# A nanobody on the helical face of YmgB/AriR

The surface we are looking at belongs to the biofilm development protein YmgB/AriR. The nanobody covered two helical stretches of it, along with loop residues near each end of the chain. Leucines and a pair of neighbouring phenylalanines lay there among threonines, an asparagine and several charged residues.

Here is the target: MGIPGQALQNTHETLSQIIGKGIMELHRQGVDIQLGNLLAYLTGEQEKESDEARRFFIDLAIGLLSI

And here is the starting nanobody: DVQLVESGGGLVQPGGSLRLSCAASGFTFSIYQMGWFRQAPGKEREFIGSIYVGDGSTFYAVSEKGRFTISRDNSKNTLYLQMNSLRPEDTAVYYCAAATIDDDGKISLYWGQGTLVTVSS

Here is the predicted structure of the unmutated complex.
């Protein structure tokens, strides 16, 4: 069964933006770009995010990077 | 209309197992990003895990790794949560969620009504 390409692409793009922003922020702070540091950053973002839908996608980004 | 209905909750003793189901309707099941959450009394709703819509990989919150298994059956529009080795701290209302993202990047998130799991001796 095919998955409609635009909906899947939108999900991929959003996860990529969350991860990419995390990497850019580590760089700005002078923190080494390592998986552990990225995961710690994203965990902090998840904890302070007030929008439940955004938090869900931050959780997904963390999960994707941890497999 | 998007509808999500959780079932399978109940009272179970520590060490026991339960399988929760989330029956979905009103949307194309295979394109929504779905996951499981729970809310214990007095706490915020917390993420348990999900299946990535892109490749079907399962993800879990670190604390739940190894005890819970998420699966889905696209032919039945149903998401499952198998919970093993249950502990009193797993007592919570369990929710499934479905999300989609429009072309403007706006996330729409839908919740079921929840099913209560009580783990008590």
């Amino acid at each position: 069964m095919g998955i409609p390409g635009q909906a899947l692409q939108n999900t991929h793009e959003t996860l990529s933006q969350i991860i990419g922003k995390g990497i850019m922020e580590l760089h700005r702070q002078g923190v080494d770009i390592q998986l552990g540091n990225l995961l710690a950053y994203l965990t902090g973002e998840q904890e302070k995010e007030s929008d439940e839908a955004r938090r869900f996608f931050i959780d997904l980004a963390i999960g994707l990077l941890s497999i | 209309d998007v509808q999500l209905v959780e079932s399978g909750g109940g009272l179970v003793q520590p060490g026991g197992s339960l399988r929760l189901s989330c029956a979905a309707s009103g949307f194309t099941f295979s394109i929504y990003q779905m996951g499981w959450f729970r809310q214990a009394p007095g706490k915020e709703r917390e993420f348990i895990g999900s299946i990535y819509v892109g490749d079907g990989s399962t993800f879990y919150a670190v604390s739940e790794k190894g005890r819970f298994t998420i699966s889905r059956d696209n032919s039945k529009n149903t998401l499952y949560l198998q919970m093993n080795s249950l502990r009193p701290e797993d007592t919570a209302v369990y929710y499934c969620a479905a999300a989609t993202i429009d072309d403007d990047g706006k996330i729409s998130l839908y919740w079921g009504q929840g099913t209560l799991v009580t783990v008590s001796s």

All the structures and changes in binding you will meet came from computation, and none from experiment. Residues are numbered sequentially along each chain, without an antibody numbering scheme. Each mutant carried one substitution in the nanobody and was compared with the parent, meaning the best design up to that point.

## 1. Glycine in place of Ala99

We begin in CDR3, the nanobody's third binding loop, where Ala99 rested against the target's Phe56 and Phe57. Glycine in its place was predicted to be harmless, though no improvement, so the parent stayed. The glycine only grazed the two rings, while the nanobody's Tyr52 picked up the target's Leu60. The alanine methyl group was apparently dispensable.

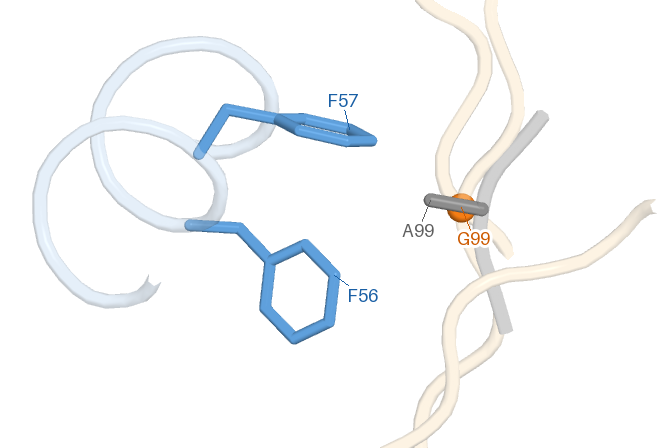
Glycine (orange) in place of Ala99 (gray), with the target's Phe56 and Phe57 (blue). Here and below, any dashes link polar atoms that lie close in one sampled model; the discussion ignores those that don't recur across predictions.

## 2. Alanine in place of Leu109

Further along CDR3, Leu109 lay across the target's Glu52, Ala53 and Phe56. Trimming it to alanine had a negative predicted effect, and leucine was kept. Of those three partners, alanine reached only Ala53, so the cost probably came from leaving the other two less covered.

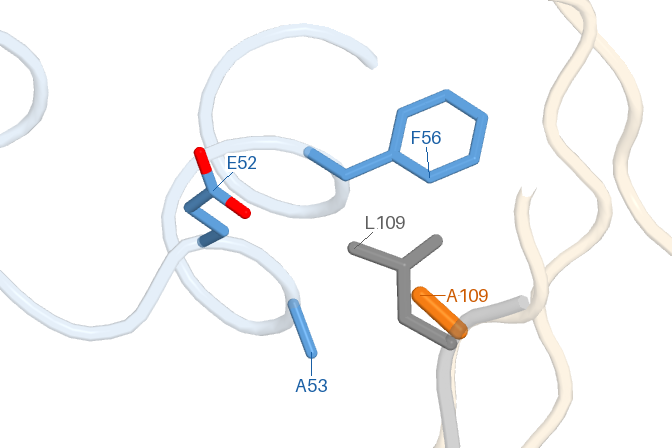
Alanine in place of Leu109, with the target's Glu52, Ala53 and Phe56.

## 3. Leucine in place of Ile107

Nearby, the nanobody's Ile107 sat against the target's Ala53, Arg54 and Phe57. This mutant replaced it with its isomer, leucine. The predicted effect was neutral, leaving the parent unchanged. Leucine met the same residues, which suggests that this patch accepted a hydrophobic side chain of that size with either branching pattern.

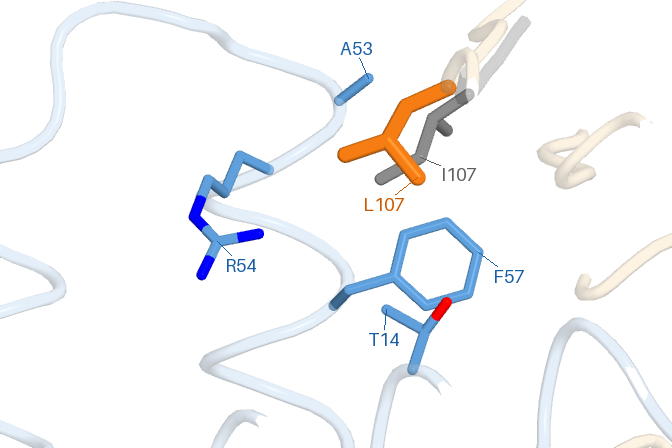
Leucine in place of Ile107, with the target's Thr14, Ala53, Arg54 and Phe57.

## 4. Arginine in place of Ile101

Ile101, also in CDR3, touched the target's Asn10, Thr14 and Phe57, and its backbone formed a hydrogen bond to that asparagine. Arginine here was predicted to be very harmful and was dropped. The mutant could not be placed reliably on the target, so we can only infer that a long, positively charged side chain was hard to accommodate.

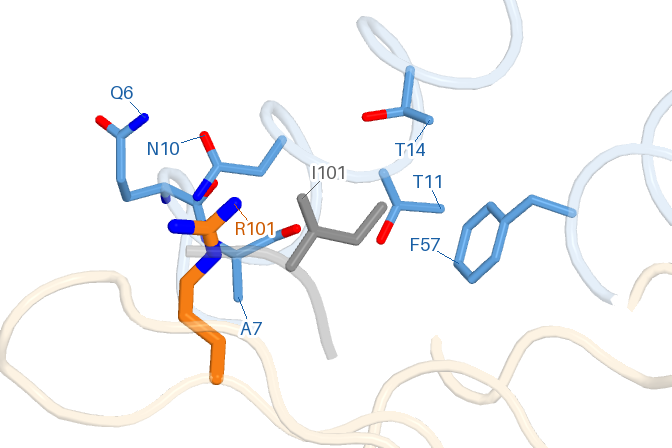
Arginine in place of Ile101, laid onto the parent's pose, with target residues including Asn10, Thr14 and Phe57.

## 5. Isoleucine in place of Gln33

Now to CDR1, where Gln33 leaned on the target's Phe56 and Leu60. With isoleucine there, the predicted effect was strongly negative, and glutamine stayed. No dependable model of the complex emerged. Although both partners were hydrophobic, isoleucine branches close to the backbone and may have fitted poorly where the slender, flexible glutamine had lain.

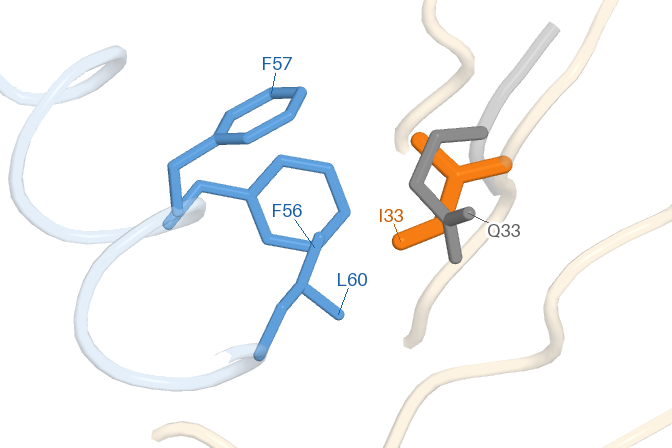
Isoleucine in place of Gln33, laid onto the parent's pose, with the target's Phe56, Phe57 and Leu60.

## 6. Tyrosine in place of Gln33

What about tyrosine in place of that same glutamine, beside the target's Phe56 and Leu60? It was predicted to be very harmful and was set aside. Again the binding arrangement was uncertain. Since both a branched chain and a ring fared badly, the position may have depended on glutamine's narrow shape, its amide, or both.

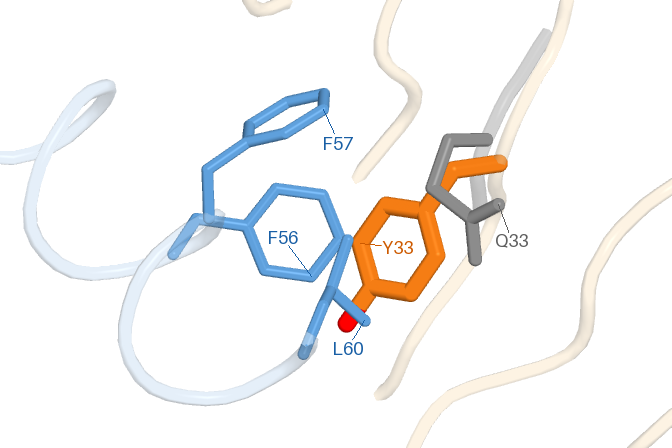
Tyrosine in place of Gln33, laid onto the parent's pose, with the target's Phe56, Phe57 and Leu60.

## 7. Aspartate in place of Tyr52

In CDR2, Tyr52 made contact with the target's Leu15. Substituting aspartate had a negative predicted effect, so the parent kept its tyrosine. The model was too uncertain to supply new contacts. Plausibly, a short, charged side chain was a poor replacement for a broad ring lying against a leucine.

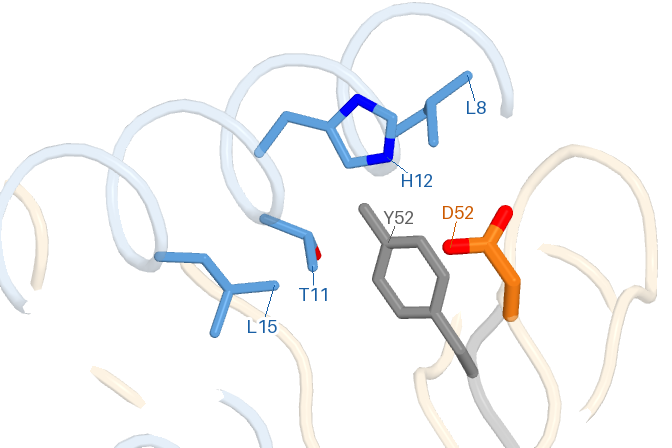
Aspartate in place of Tyr52, with the target's Leu8, Thr11, His12 and Leu15.

## 8. Valine in place of Leu109

Back in CDR3, valine replaced the leucine that spanned the target's Glu52, Ala53 and Phe56. This substitution was predicted to be harmful and was not carried forward. It gave no trustworthy pose, but together with the alanine mutant it suggests that hydrophobic character was not enough without leucine's reach.

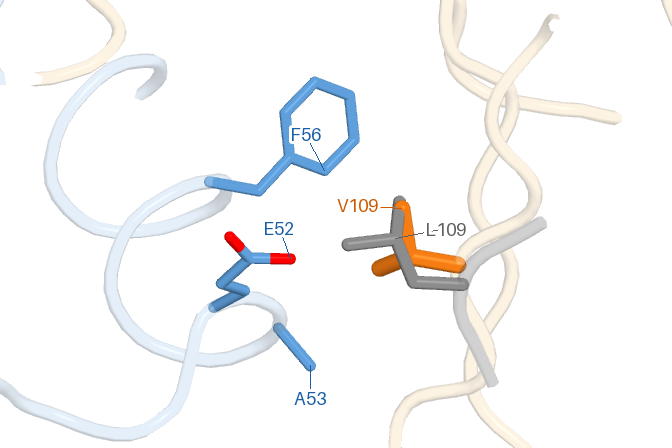
Valine in place of Leu109, with the target's Glu52, Ala53 and Phe56.

## 9. Phenylalanine in place of Ser30

Ser30 in CDR1 had no consistent contact with the target. Phenylalanine in its place made essentially no predicted difference, and the parent stood. The new ring met the target's Pro4, while the nanobody's Ile107 lost touch with the target's Arg54. Perhaps gain and loss cancelled, or perhaps neither contact mattered much.

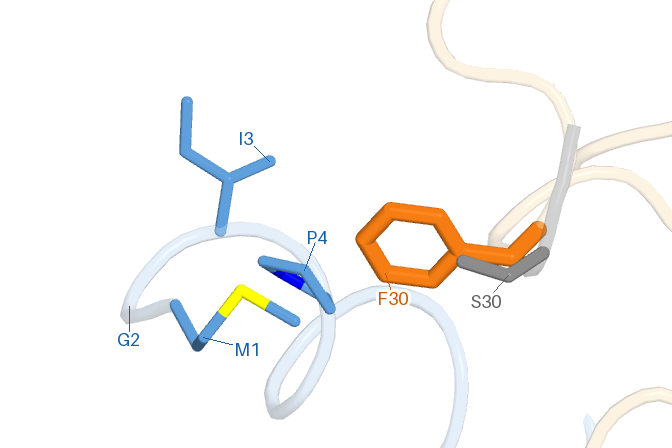
Phenylalanine in place of Ser30, with the target's Met1, Gly2, Ile3 and Pro4.

## 10. Histidine in place of Asp102

Asp102 in CDR3 used its backbone to form a hydrogen bond to the target's Asn10. Histidine there was predicted to be harmless but offered no advantage, so aspartate remained. The histidine merely brushed the asparagine. It seems that little depended on either the acidic side chain or that backbone bond.

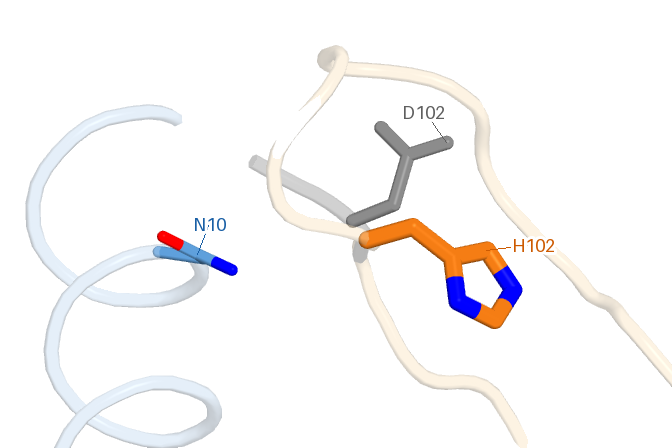
Histidine in place of Asp102, with the target's Asn10.

## 11. Histidine in place of Ile101

Next door, histidine replaced the isoleucine that lay against the target's Asn10, Thr14 and Phe57. The predicted effect was positive, and this mutant became the parent.

Histidine still touched the target's Asn10 and Phe57, and it formed hydrogen bonds to Thr14 and the backbone of Asn10. Meanwhile the nanobody's Asp102 lost its own bond to that asparagine. A polar side chain of moderate size probably suited this partly polar patch better than isoleucine or the long, charged arginine.

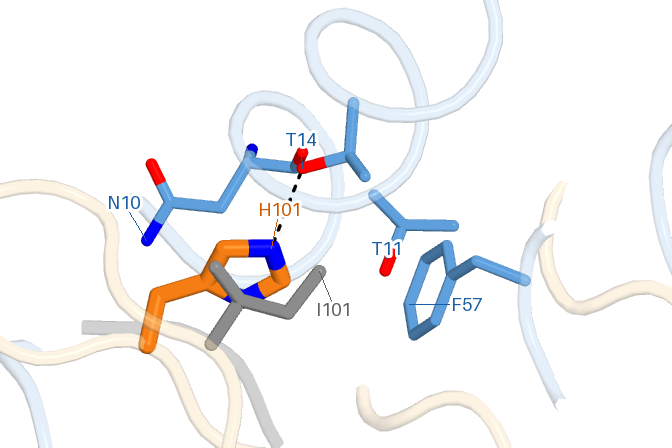
Histidine in place of Ile101, with the target's Asn10, Thr11, Thr14 and Phe57.

## 12. Tyrosine in place of Ala99

On this new parent, tyrosine replaced the CDR3 alanine that faced the target's Phe56 and Phe57. The substitution was predicted to be very harmful and was discarded. No reliable complex could be modelled. Given that glycine had been tolerated, the likeliest explanation is a lack of room for another ring beside the two phenylalanines.

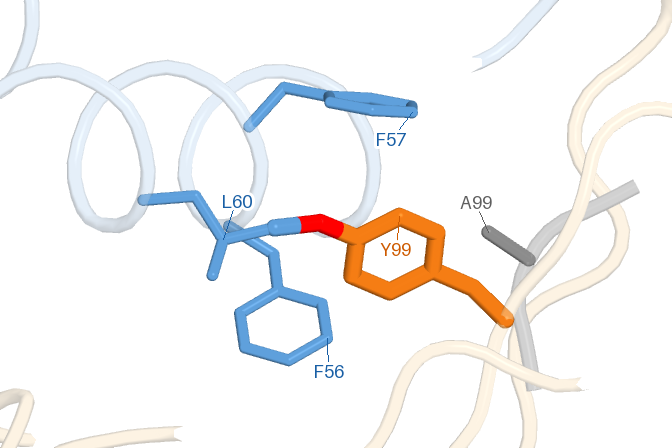
Tyrosine in place of Ala99, with the target's Phe56, Phe57 and Leu60.

## 13. Glutamate in place of Tyr52

By now, Tyr52 in CDR2 touched both Leu15 and Leu64 of the target. Glutamate in its place had a strongly negative predicted effect, and tyrosine stayed.

The glutamate formed a hydrogen bond to the target's His12. Elsewhere, the nanobody's Val53 left the target's Thr11, and its His101 lost the bond to the target's Asn10 backbone. The new polar contact apparently could not repay the loss of packing against the leucines.

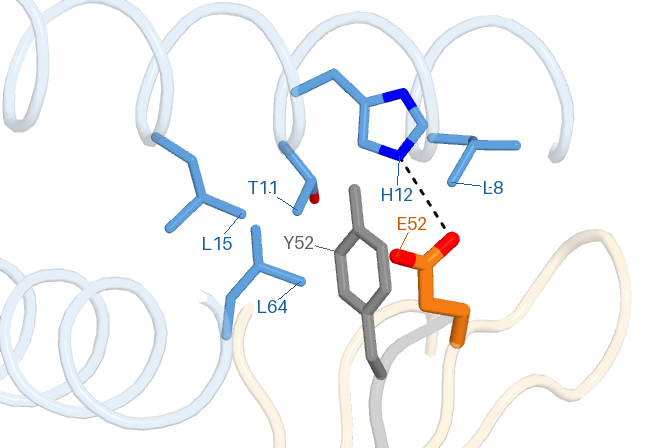
Glutamate in place of Tyr52, with target residues including His12, Leu15 and Leu64.

## 14. Valine in place of Tyr32

Tyr32 in CDR1 rested on the target's Ala7. Putting valine there was predicted to be helpful, and it joined His101 in a new parent. Valine contacted the target's Ile3 instead, in the loop near the start of the chain. A compact aliphatic side chain may have nestled against that loop more easily than a bulky ring.

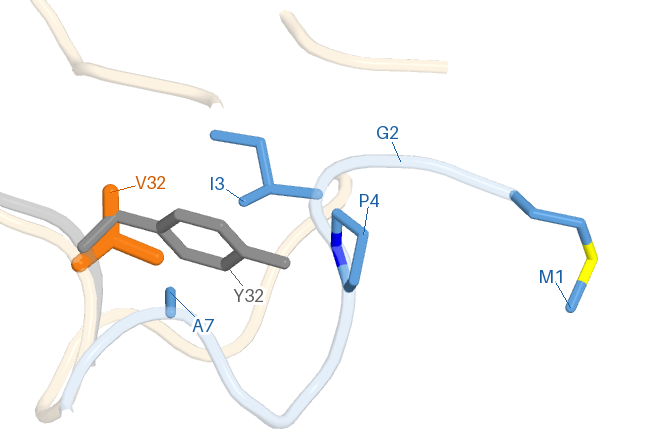
Valine in place of Tyr32, with target residues including Ile3, Pro4 and Ala7.

## 15. Aspartate in place of Tyr52, on the updated parent

Aspartate now appeared alongside the nanobody's Val32 and His101, replacing the tyrosine that covered the target's Leu15 and Leu64. Here it was predicted to be very harmful, and the parent was retained.

The aspartate formed a hydrogen bond to the target's Thr11, and the nanobody shifted. Its Phe47 traded the target's Asp59 for Leu60, while its Ser50 and Phe59 gained the target's Phe56 and Leu15, respectively. Its Ile31 and Val53 lost the target's Ala7 and Leu8. This rearrangement seemingly could not make up for the missing tyrosine.

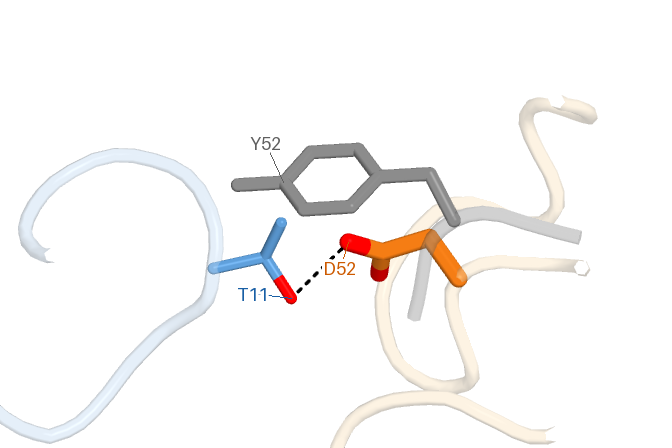
Aspartate in place of Tyr52, with the parent laid onto the mutant's pose and the target's Thr11 drawn.

## 16. Asparagine in place of His101

Recall that the nanobody's His101 touched the target's Asn10 and Phe57, with hydrogen bonds to Thr14 and the Asn10 backbone. With asparagine in its place, the predicted effect was neutral, and histidine stayed.

Asparagine kept only the packing against the target's Asn10, so the contacts do not explain the tie. It cautions us against crediting histidine's particular hydrogen bonds, since modest size and polarity may have been enough.

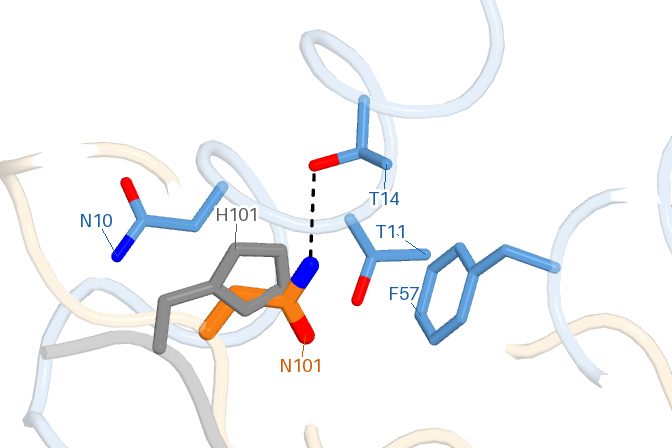
Asparagine in place of His101, with the target's Asn10, Thr11, Thr14 and Phe57.

## 17. Phenylalanine in place of Tyr52

This substitution removed just the hydroxyl from the CDR2 tyrosine beside the target's Leu15 and Leu64. It was predicted to be harmful and was not adopted.

The ring now lay against the target's Leu60, Gly63, Leu64 and Ile67, having left Leu15. The nanobody's Phe27 gained the target's Met1, and its Val53 lost the target's Thr11. The hydroxyl may have helped orient the ring between the two helices, although no hydrogen bond to the target was seen for it.

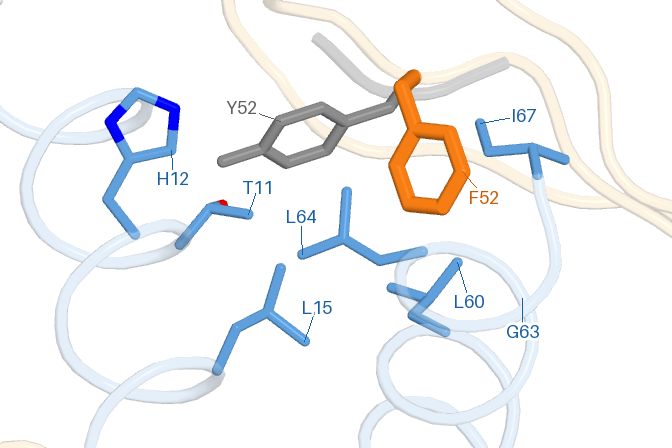
Phenylalanine in place of Tyr52, with target residues including Leu15, Leu60, Gly63, Leu64 and Ile67.

## 18. Glutamine in place of Gly26

Gly26 in CDR1 made only glancing contact with the target's Met1. For glutamine here, the predicted effect was strongly negative, so glycine remained. The mutant had no dependable pose, and so faint a contact cannot explain the loss. Glycine permits backbone angles that other residues disfavor, and the loop may have needed that freedom.

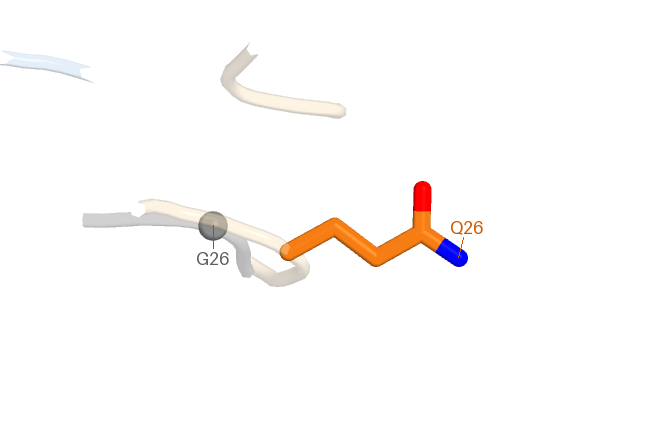
Glutamine in place of Gly26, laid onto the parent's pose, with no target residue near enough to draw.

## 19. Isoleucine in place of Phe59

Phe59 in CDR2 covered the target's Gly63, Leu64 and Ile67. Isoleucine in its place was predicted to be helpful, making this mutant the parent. It kept the target's Gly63 and Leu64 and exchanged Ile67 for Leu60. The smaller, branched side chain probably fitted more snugly along the helix.

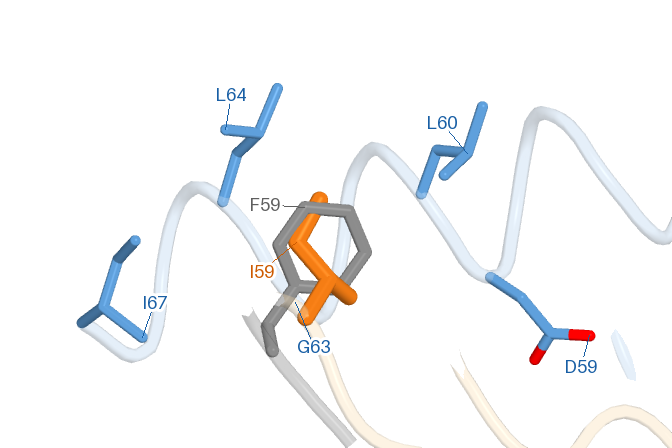
Isoleucine in place of Phe59, with the target's Asp59, Leu60, Gly63, Leu64 and Ile67.

## What the predictions favored

The best design overall carried valine in place of Tyr32, isoleucine in place of Phe59 and histidine in place of Ile101. Their combined predicted effect relative to the start was strongly positive, and the interface was modelled with confidence.

Here is its sequence: DVQLVESGGGLVQPGGSLRLSCAASGFTFSIVQMGWFRQAPGKEREFIGSIYVGDGSTIYAVSEKGRFTISRDNSKNTLYLQMNSLRPEDTAVYYCAAATHDDDGKISLYWGQGTLVTVSS

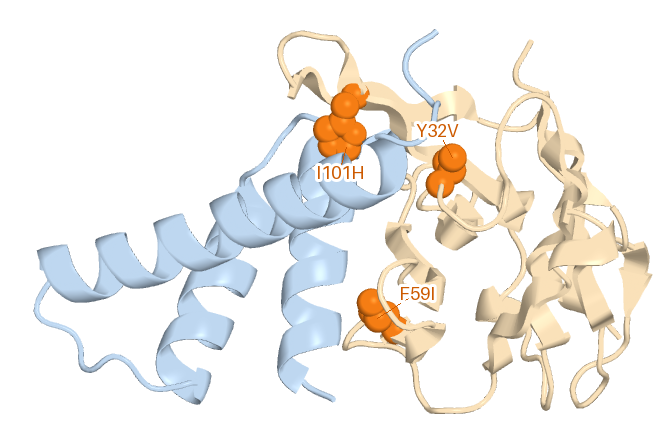
The whole final complex, with the target pale blue, the nanobody pale orange, and its substituted side chains Val32, Ile59 and His101 as orange spheres.

So what did this target want from a binder? Around its Phe56 and Phe57, the predictions favored a close fit from the nanobody: a tiny residue at 99, glutamine at 33, isoleucine or leucine at 107, and the full reach of leucine at 109. The framework's Phe37 and Phe47 also met the target's Phe56, and its Arg45 formed a salt bridge with the target's Glu52, though none of these was varied.

Across the target's Leu15 and Leu64, the predictions favored tyrosine at nanobody position 52, hydroxyl included. They preferred compact aliphatic side chains to the original rings at 32 and 59, facing the target's Ile3 and its Leu60 to Leu64 stretch, respectively. Beside the target's Asn10, they favored a modestly sized polar residue at 101, either histidine or asparagine.

Nanobody positions 30 and 102 tolerated the substitutions tried, without predicted gain. The changes to avoid, according to the predictions, were a large ring at 99, arginine at 101, isoleucine or tyrosine at 33, an acid or phenylalanine at 52, a shorter side chain at 109, and glutamine in place of Gly26.